# Fitting a nanobody to a helix, a loop and a strand

How does one binder suit a surface that mixes greasy leucines, positively charged side chains and exposed backbone? That is the problem posed by this site on UPF0248 protein SE86_03485 from Acidilobus. Covering nonpolar atoms is usually favorable, but polar groups that lose their water need new partners.

Nothing here has been made or tested in a laboratory: structures and outcomes alike are computed.

Target: MGRRRSVIRQEVNRVLLSGRPQDYVIVYVDRDPEAGQRLAELSASRVKAVSEWAMTLDDDNIIPLHRVVEIRGLGGAVVWRRGTKA

Starting nanobody (VHH): QVQLVESGGGSVQAGGSLRLSCAASGVTSGILRMGWFRQAPGKQREFVAAIITANGKTYYADSVKGRFTITRDNAKNTMYLQMDSLKPEDTAVYYCNALVNLATGTLVFYWGQGTQVTVSS

Numbering is sequential along each chain and follows no antibody scheme. The binder's three variable loops are CDR1, CDR2 and CDR3. Each mutant is built from the best design so far and compared with it.

## The target's strand and loop

What does Val108→Tyr do in the binder's CDR3?

Result: The mutant ranks about the same, so the starting design stays. Valine only grazes target Lys48 and Ala49, whereas the larger tyrosine rests against both. The fuller contact brings no clear predicted gain.

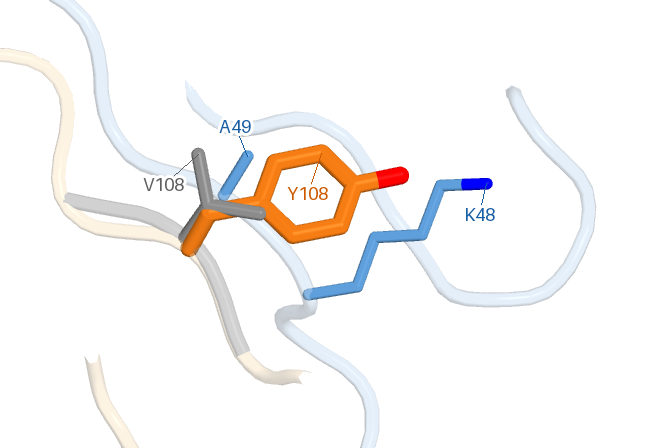
Val108→Tyr beside target Lys48 and Ala49, with the old side chain gray, the new one orange and target residues blue. These views use one predicted model apiece and draw its polar contacts as dashes; only those that persist from model to model count as bonds in the text.

How does Leu32→Asp/Tyr59→Met/Val108→Leu, with a mutation in each CDR, fare?

Result: It ranks far lower and is dropped. In the starting design, binder Leu32 lies against target Leu17, while binder Tyr59 covers target Ser18, Gly19 and Arg20 and hydrogen-bonds to the Ser18 backbone. Aspartate would put charge beside a leucine, and methionine lacks tyrosine's hydroxyl. The mutant cannot be placed reliably on the target, so these explanations are inferred from the old contacts.

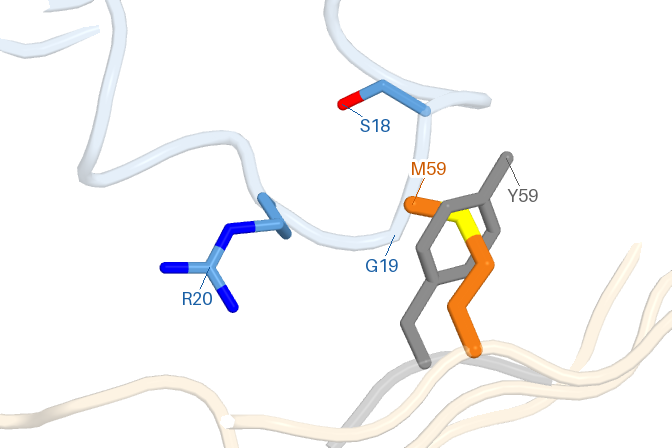
Tyr59→Met beside target Ser18, Gly19 and Arg20.

What happens with Phe109→Asp in CDR3?

Result: This mutant is predicted to bind much worse, with no dependable model of the complex. Binder Phe109 leans on target Leu16 and Lys48 and pairs its backbone with that of Lys48. Aspartate might seem a match for the lysine, but losing the ring's nonpolar cover probably costs more than any attraction repays.

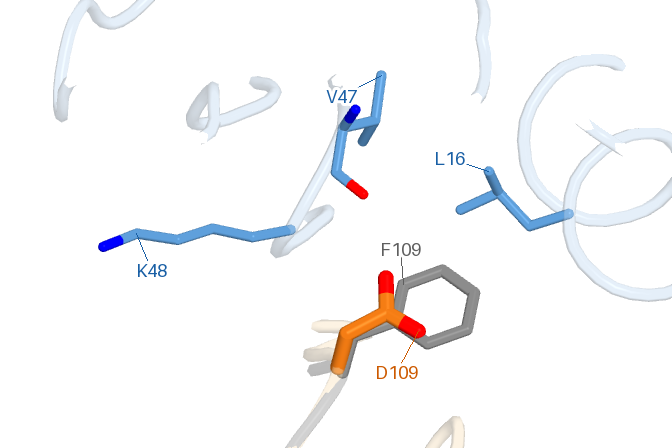
Phe109→Asp laid onto the earlier pose, with target Leu16, Val47 and Lys48.

Where does Arg33→Asn/Tyr59→Ile/Val108→Tyr land?

Result: It ranks higher and becomes the best design so far, carrying all three mutations forward. In CDR1, Arg33 contacts target Leu17 and Gly19 and hydrogen-bonds to the Gly19 backbone; the shorter Asn33 bonds to the backbone of target Leu16 instead. Binder Ile59 keeps contact with target Gly19 and Arg20 but gives up Ser18, and binder Tyr108 settles against target Lys48 and Ala49.

In the binder's framework, Phe47 loses contact with target Gly19 and Arg20, and Tyr60 loses its backbone hydrogen bond to Arg20. Removing an arginine near a positively charged site may help offset those losses, but no single mutation can take the credit.

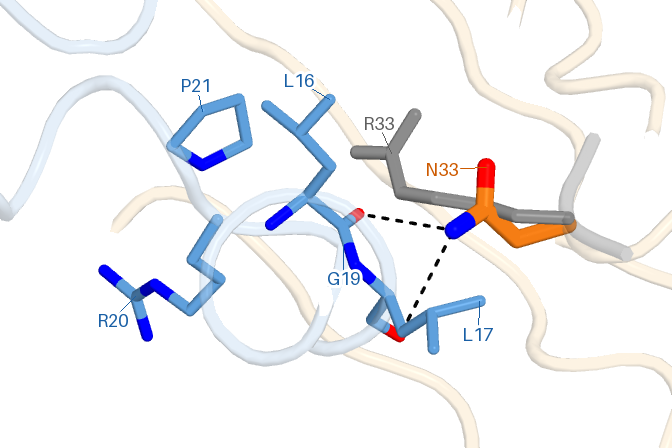
Arg33→Asn with target Leu16, Leu17, Gly19, Arg20 and Pro21.

## CDR3 and CDR1 beside the helix

What comes of Gly105→Asn/Leu107→Ser/Tyr108→Lys, all in CDR3?

Result: The mutant is a far poorer predicted binder, and its placement is uncertain. Beforehand, the binder's Gly105 backbone hydrogen-bonds to target Arg9, while Leu107 touches target Asn13 and pairs backbones with target Val50. Serine would remove much of leucine's packing surface, and the new lysine could repel target Lys48.

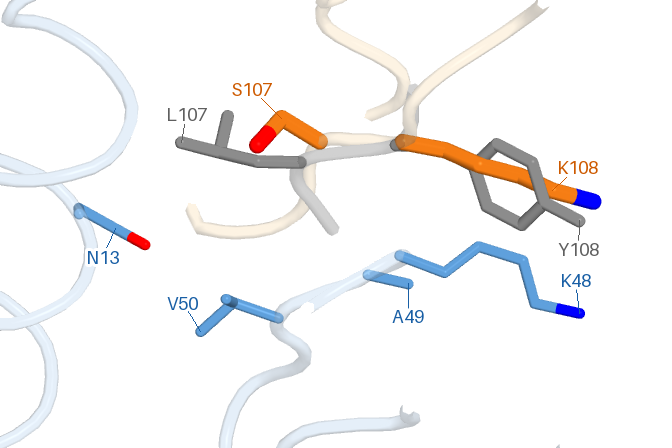
Leu107→Ser/Tyr108→Lys overlaid on the earlier pose, with target Asn13, Lys48, Ala49 and Val50.

How does Asn33→Val/Ile52→Leu/Leu107→Thr compare?

Result: It ranks much lower, without a trustworthy bound structure. Valine cannot reproduce the side-chain hydrogen bond from binder Asn33 to target Leu16, and threonine has less reach than leucine toward target Asn13. Ile52, in CDR2, only skims target Leu17, Ser18 and Gly19, and its share of the loss is unknown.

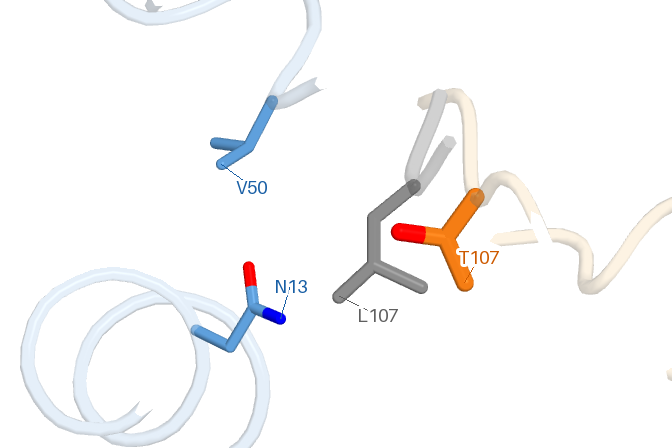
Leu107→Thr on the earlier pose, beside target Asn13 and Val50.

What about Asn33→Asp alone?

Result: Predicted binding is far worse, and no clear pose emerges. The two side chains are almost the same shape, but asparagine can donate a hydrogen bond and charged aspartate cannot. If binder Asn33 donates to the carbonyl of target Leu16, aspartate would leave oxygen facing oxygen.

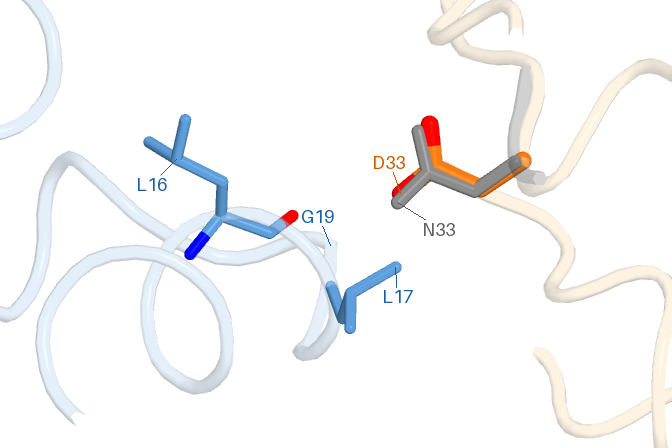
Asn33→Asp superimposed on the earlier pose, with target Leu16, Leu17 and Gly19.

And what does Leu107→Ile do?

Result: The modelled interface deteriorates sharply, leaving the new contacts unknown. Isoleucine matches leucine in size and greasiness but branches closer to the backbone. That shape may fit poorly against target Asn13 or disturb the backbone pairing with target Val50.

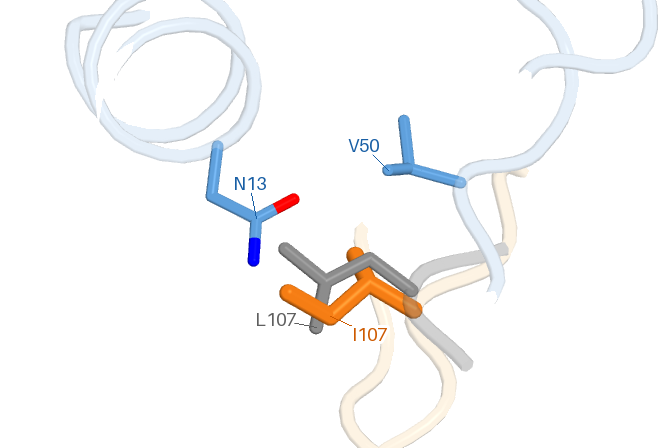
Leu107→Ile on the earlier pose, next to target Asn13 and Val50.

## CDR2 against the target's loop

What is the effect of Ile52→Gly/Ile59→Gln/Phe109→Tyr?

Result: This combination ranks far lower and has no reliable pose. Glycine removes a side chain near the target's loop, glutamine brings a polar group to the contact with target Gly19 and Arg20, and tyrosine adds a hydroxyl to the ring beside target Leu16. Each makes the binder's face less hydrophobic, which may be the shared problem.

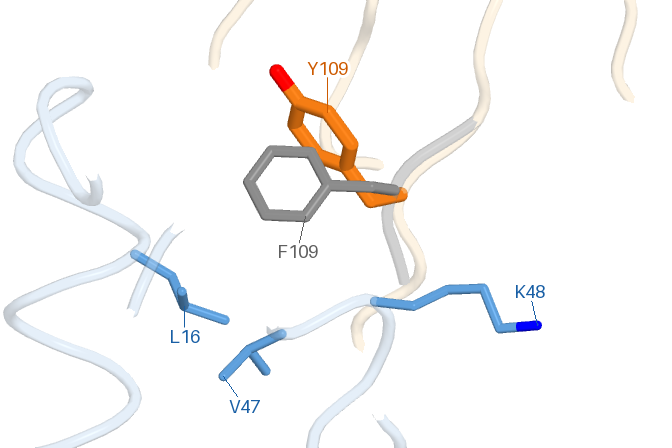
Phe109→Tyr laid onto the earlier pose, with target Leu16, Val47 and Lys48.

How does Ile52→Lys fare by itself?

Result: It is predicted to bind much worse, with no settled position on the target. The light contact of binder Ile52 with target Leu17, Ser18 and Gly19 does not explain so large a drop. A long, charged side chain may be hard to accommodate there, or isoleucine may support CDR2 itself.

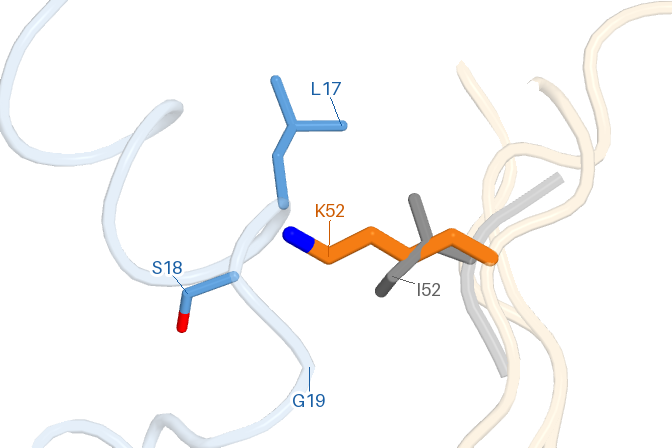
Ile52→Lys overlaid on the earlier pose, near target Leu17, Ser18 and Gly19.

What follows from Ala50→Leu, also in CDR2?

Result: The ranking falls steeply, and the bound arrangement becomes uncertain. Binder Ala50 sits against target Gly19, where the absence of a side chain allows a close approach. Leucine probably needs more room than this spot offers.

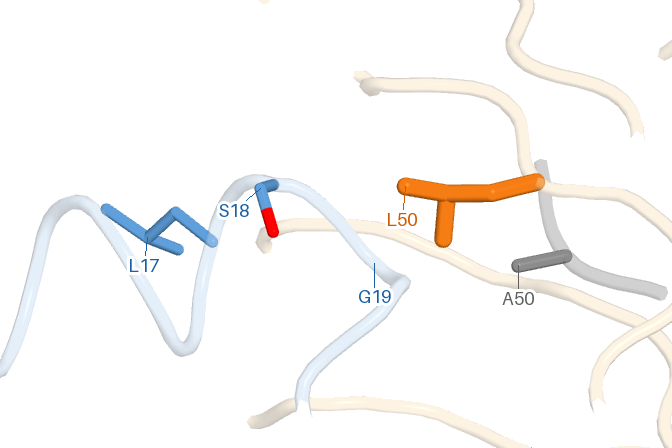
Ala50→Leu beside target Leu17, Ser18 and Gly19.

## CDR3 along the strand

Where does Gly105→Glu/Leu107→Ile/Tyr108→Leu rank?

Result: It ranks far below the best design so far and cannot be positioned with confidence. Glutamate could in principle attract target Arg9, but it replaces the flexible glycine whose backbone bonds to that residue. The ring against target Lys48 and Ala49 also goes. Since Leu107→Ile is very damaging alone, the other mutations are hard to judge.

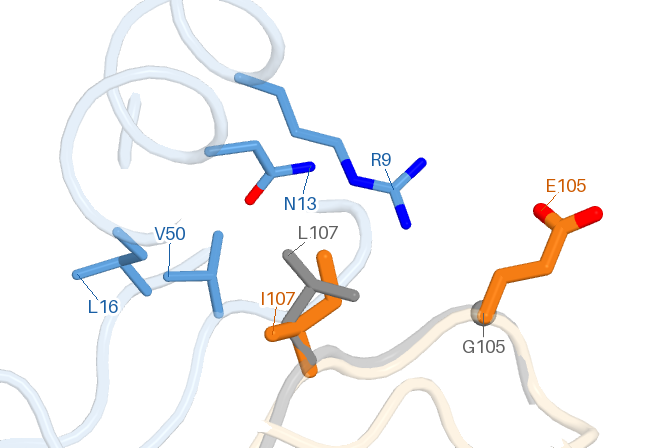
Gly105→Glu/Leu107→Ile on the earlier pose, with target Arg9, Asn13, Leu16 and Val50.

What does Phe109→Asp do now that the binder carries Asn33, Ile59 and Tyr108?

Result: Again it gives a much poorer predicted binder with no dependable pose. The phenylalanine contacts target Leu16 and Lys48 in both backgrounds, and the neighboring tyrosine apparently cannot compensate for its removal.

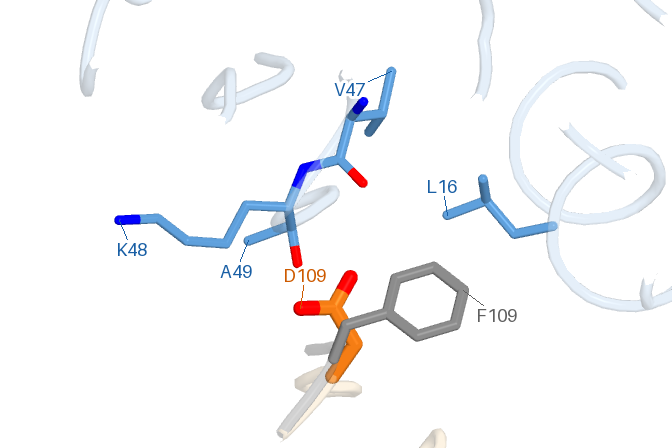
Phe109→Asp superimposed on the earlier pose, with target Leu16, Val47, Lys48 and Ala49.

How about Thr106→Ser/Tyr108→Phe/Phe109→Trp?

Result: The modelled interface deteriorates badly, and its geometry is unresolved. Each swap stays within a chemical family, yet binder Thr106 loses a methyl group near target Val50 and Ser51, and binder Tyr108 loses its hydroxyl. Tryptophan might also crowd target Leu16, though the effects cannot be separated.

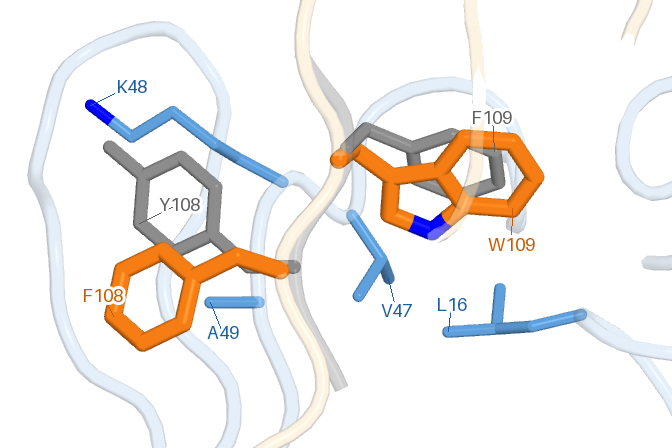
Tyr108→Phe/Phe109→Trp on the earlier pose, with target Leu16, Val47, Lys48 and Ala49.

## The target's leucine patch

What happens with Leu32→Ile/Ile52→Val/Leu99→Tyr?

Result: The mutant ranks much lower and yields no convincing complex. Binder Leu99, in CDR3, rests on target Leu16 and Leu17, and binder Leu32 also meets Leu17. A bulky tyrosine could disrupt this cluster, as could altered branching at position 32 or a shorter side chain at 52.

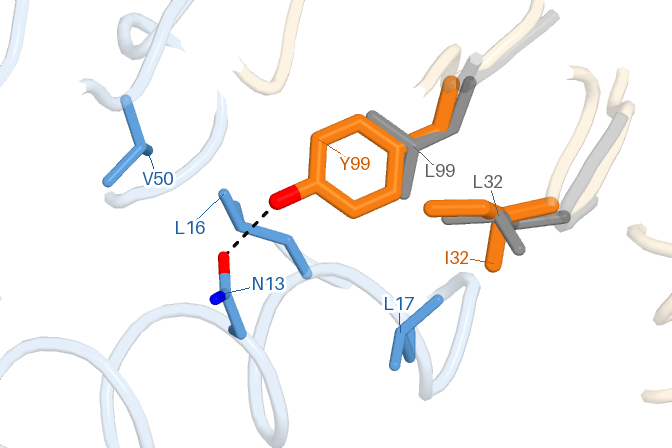
Leu32→Ile/Leu99→Tyr with target Asn13, Leu16, Leu17 and Val50.

How does the single mutation Leu99→Ile compare?

Result: It is predicted to bind far worse, and its contacts cannot be assigned. As at binder position 107, moving a branch point is enough. The fit against target Leu16 and Leu17 seems to depend on shape as well as hydrophobicity.

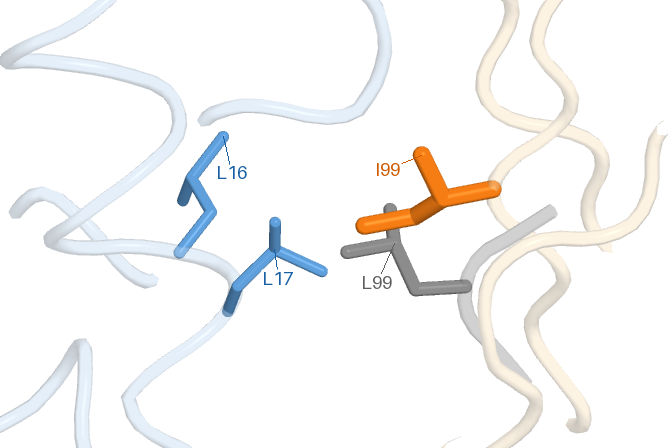
Leu99→Ile beside target Leu16 and Leu17.

## The middle of CDR3

What does Gly105→Thr change?

Result: It makes a far poorer predicted binder, with no reliable placement. Glycine permits backbone angles that threonine resists, and CDR3 may need them to offer its backbone to target Arg9.

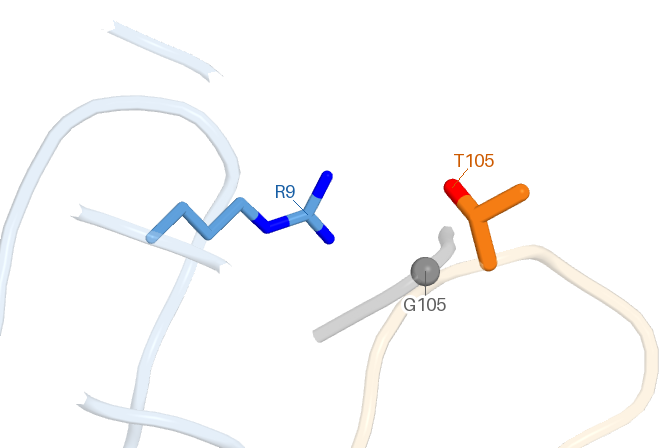
Gly105→Thr laid onto the earlier pose, with target Arg9.

What is the outcome of Thr106→Arg?

Result: This mutant ranks far lower, and its pose is in doubt. The compact threonine nestles against target Val50 and Ser51. Arginine may be too long for that fit, and it adds positive charge to a site that already carries plenty.

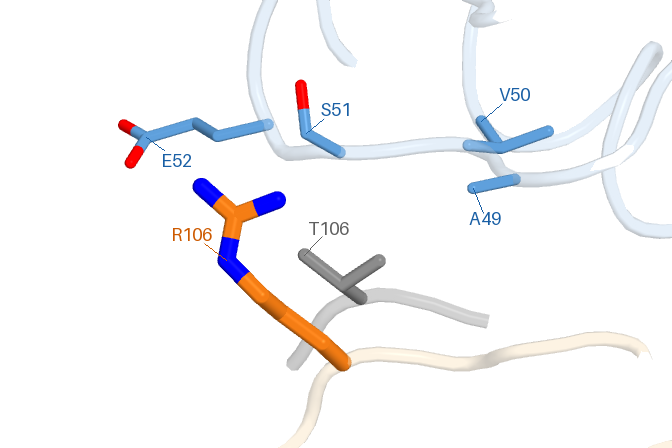
Thr106→Arg overlaid on the earlier pose, with target Ala49, Val50, Ser51 and Glu52.

What comes of Thr104→Asp?

Result: The mutant is predicted to bind better, and the mutation is kept. Neither threonine nor aspartate touches the target steadily here, although binder Phe47 regains contact with target Arg20 elsewhere. Local contacts therefore do not explain the gain. Longer-range attraction to the positive site or a change in loop shape could contribute.

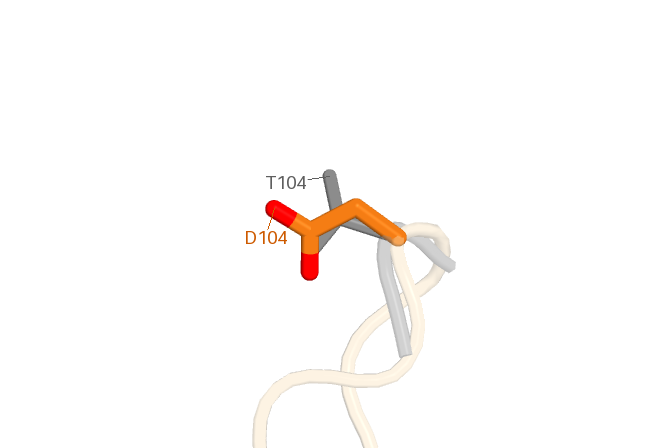
Thr104→Asp, with no target residue close enough to be drawn.

## The whole interface

The best design overall carries Arg33→Asn/Tyr59→Ile/Thr104→Asp/Val108→Tyr. It ranks far higher than the start, and its interface is predicted with moderate confidence.

Final nanobody: QVQLVESGGGSVQAGGSLRLSCAASGVTSGILNMGWFRQAPGKQREFVAAIITANGKTIYADSVKGRFTITRDNAKNTMYLQMDSLKPEDTAVYYCNALVNLADGTLYFYWGQGTQVTVSS

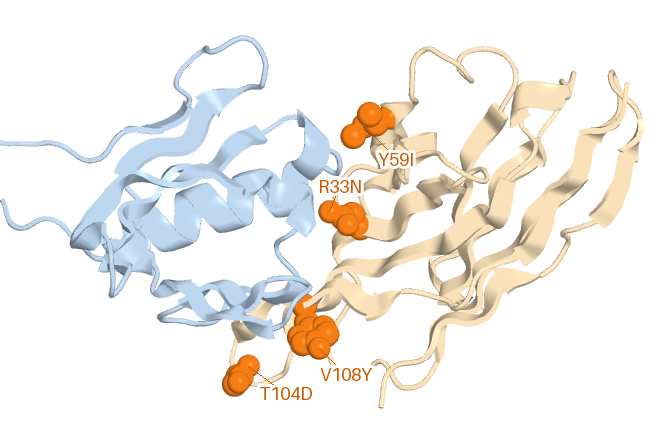
The final complex, with the target pale blue, the binder pale orange and side chains that differ from the start as orange spheres.

Along the target's strand, the predictions favor backbone pairing of binder Leu107 with target Val50 and binder Phe109 with target Lys48. Their side chains reach the target's helix at Asn13 and Leu16, respectively. A compact binder Thr106 meets target Ser51, and binder Tyr108 covers target Lys48 and Ala49, although that tyrosine alone brings no clear gain.

Around the target's Leu16 and Leu17, the favored binder has leucines at 32 and 99 and a neutral hydrogen-bonding asparagine at 33. It meets the target's Gly19 and Arg20 loop with a small Ala50 and nonpolar Phe47 and Ile59, with Ile52 nearby. The gain with Asn33 and Ile59 is seen only in combination with Tyr108. Within CDR3, the predictions also prefer glycine at 105 and aspartate at 104.

They argue against aspartate at binder positions 33 and 109, lysine at 52, arginine at 106, threonine at 105 and added bulk at 50. Even isoleucine is a poor substitute for leucine at 99 or 107, which suggests that this target needs nonpolar side chains of a particular shape.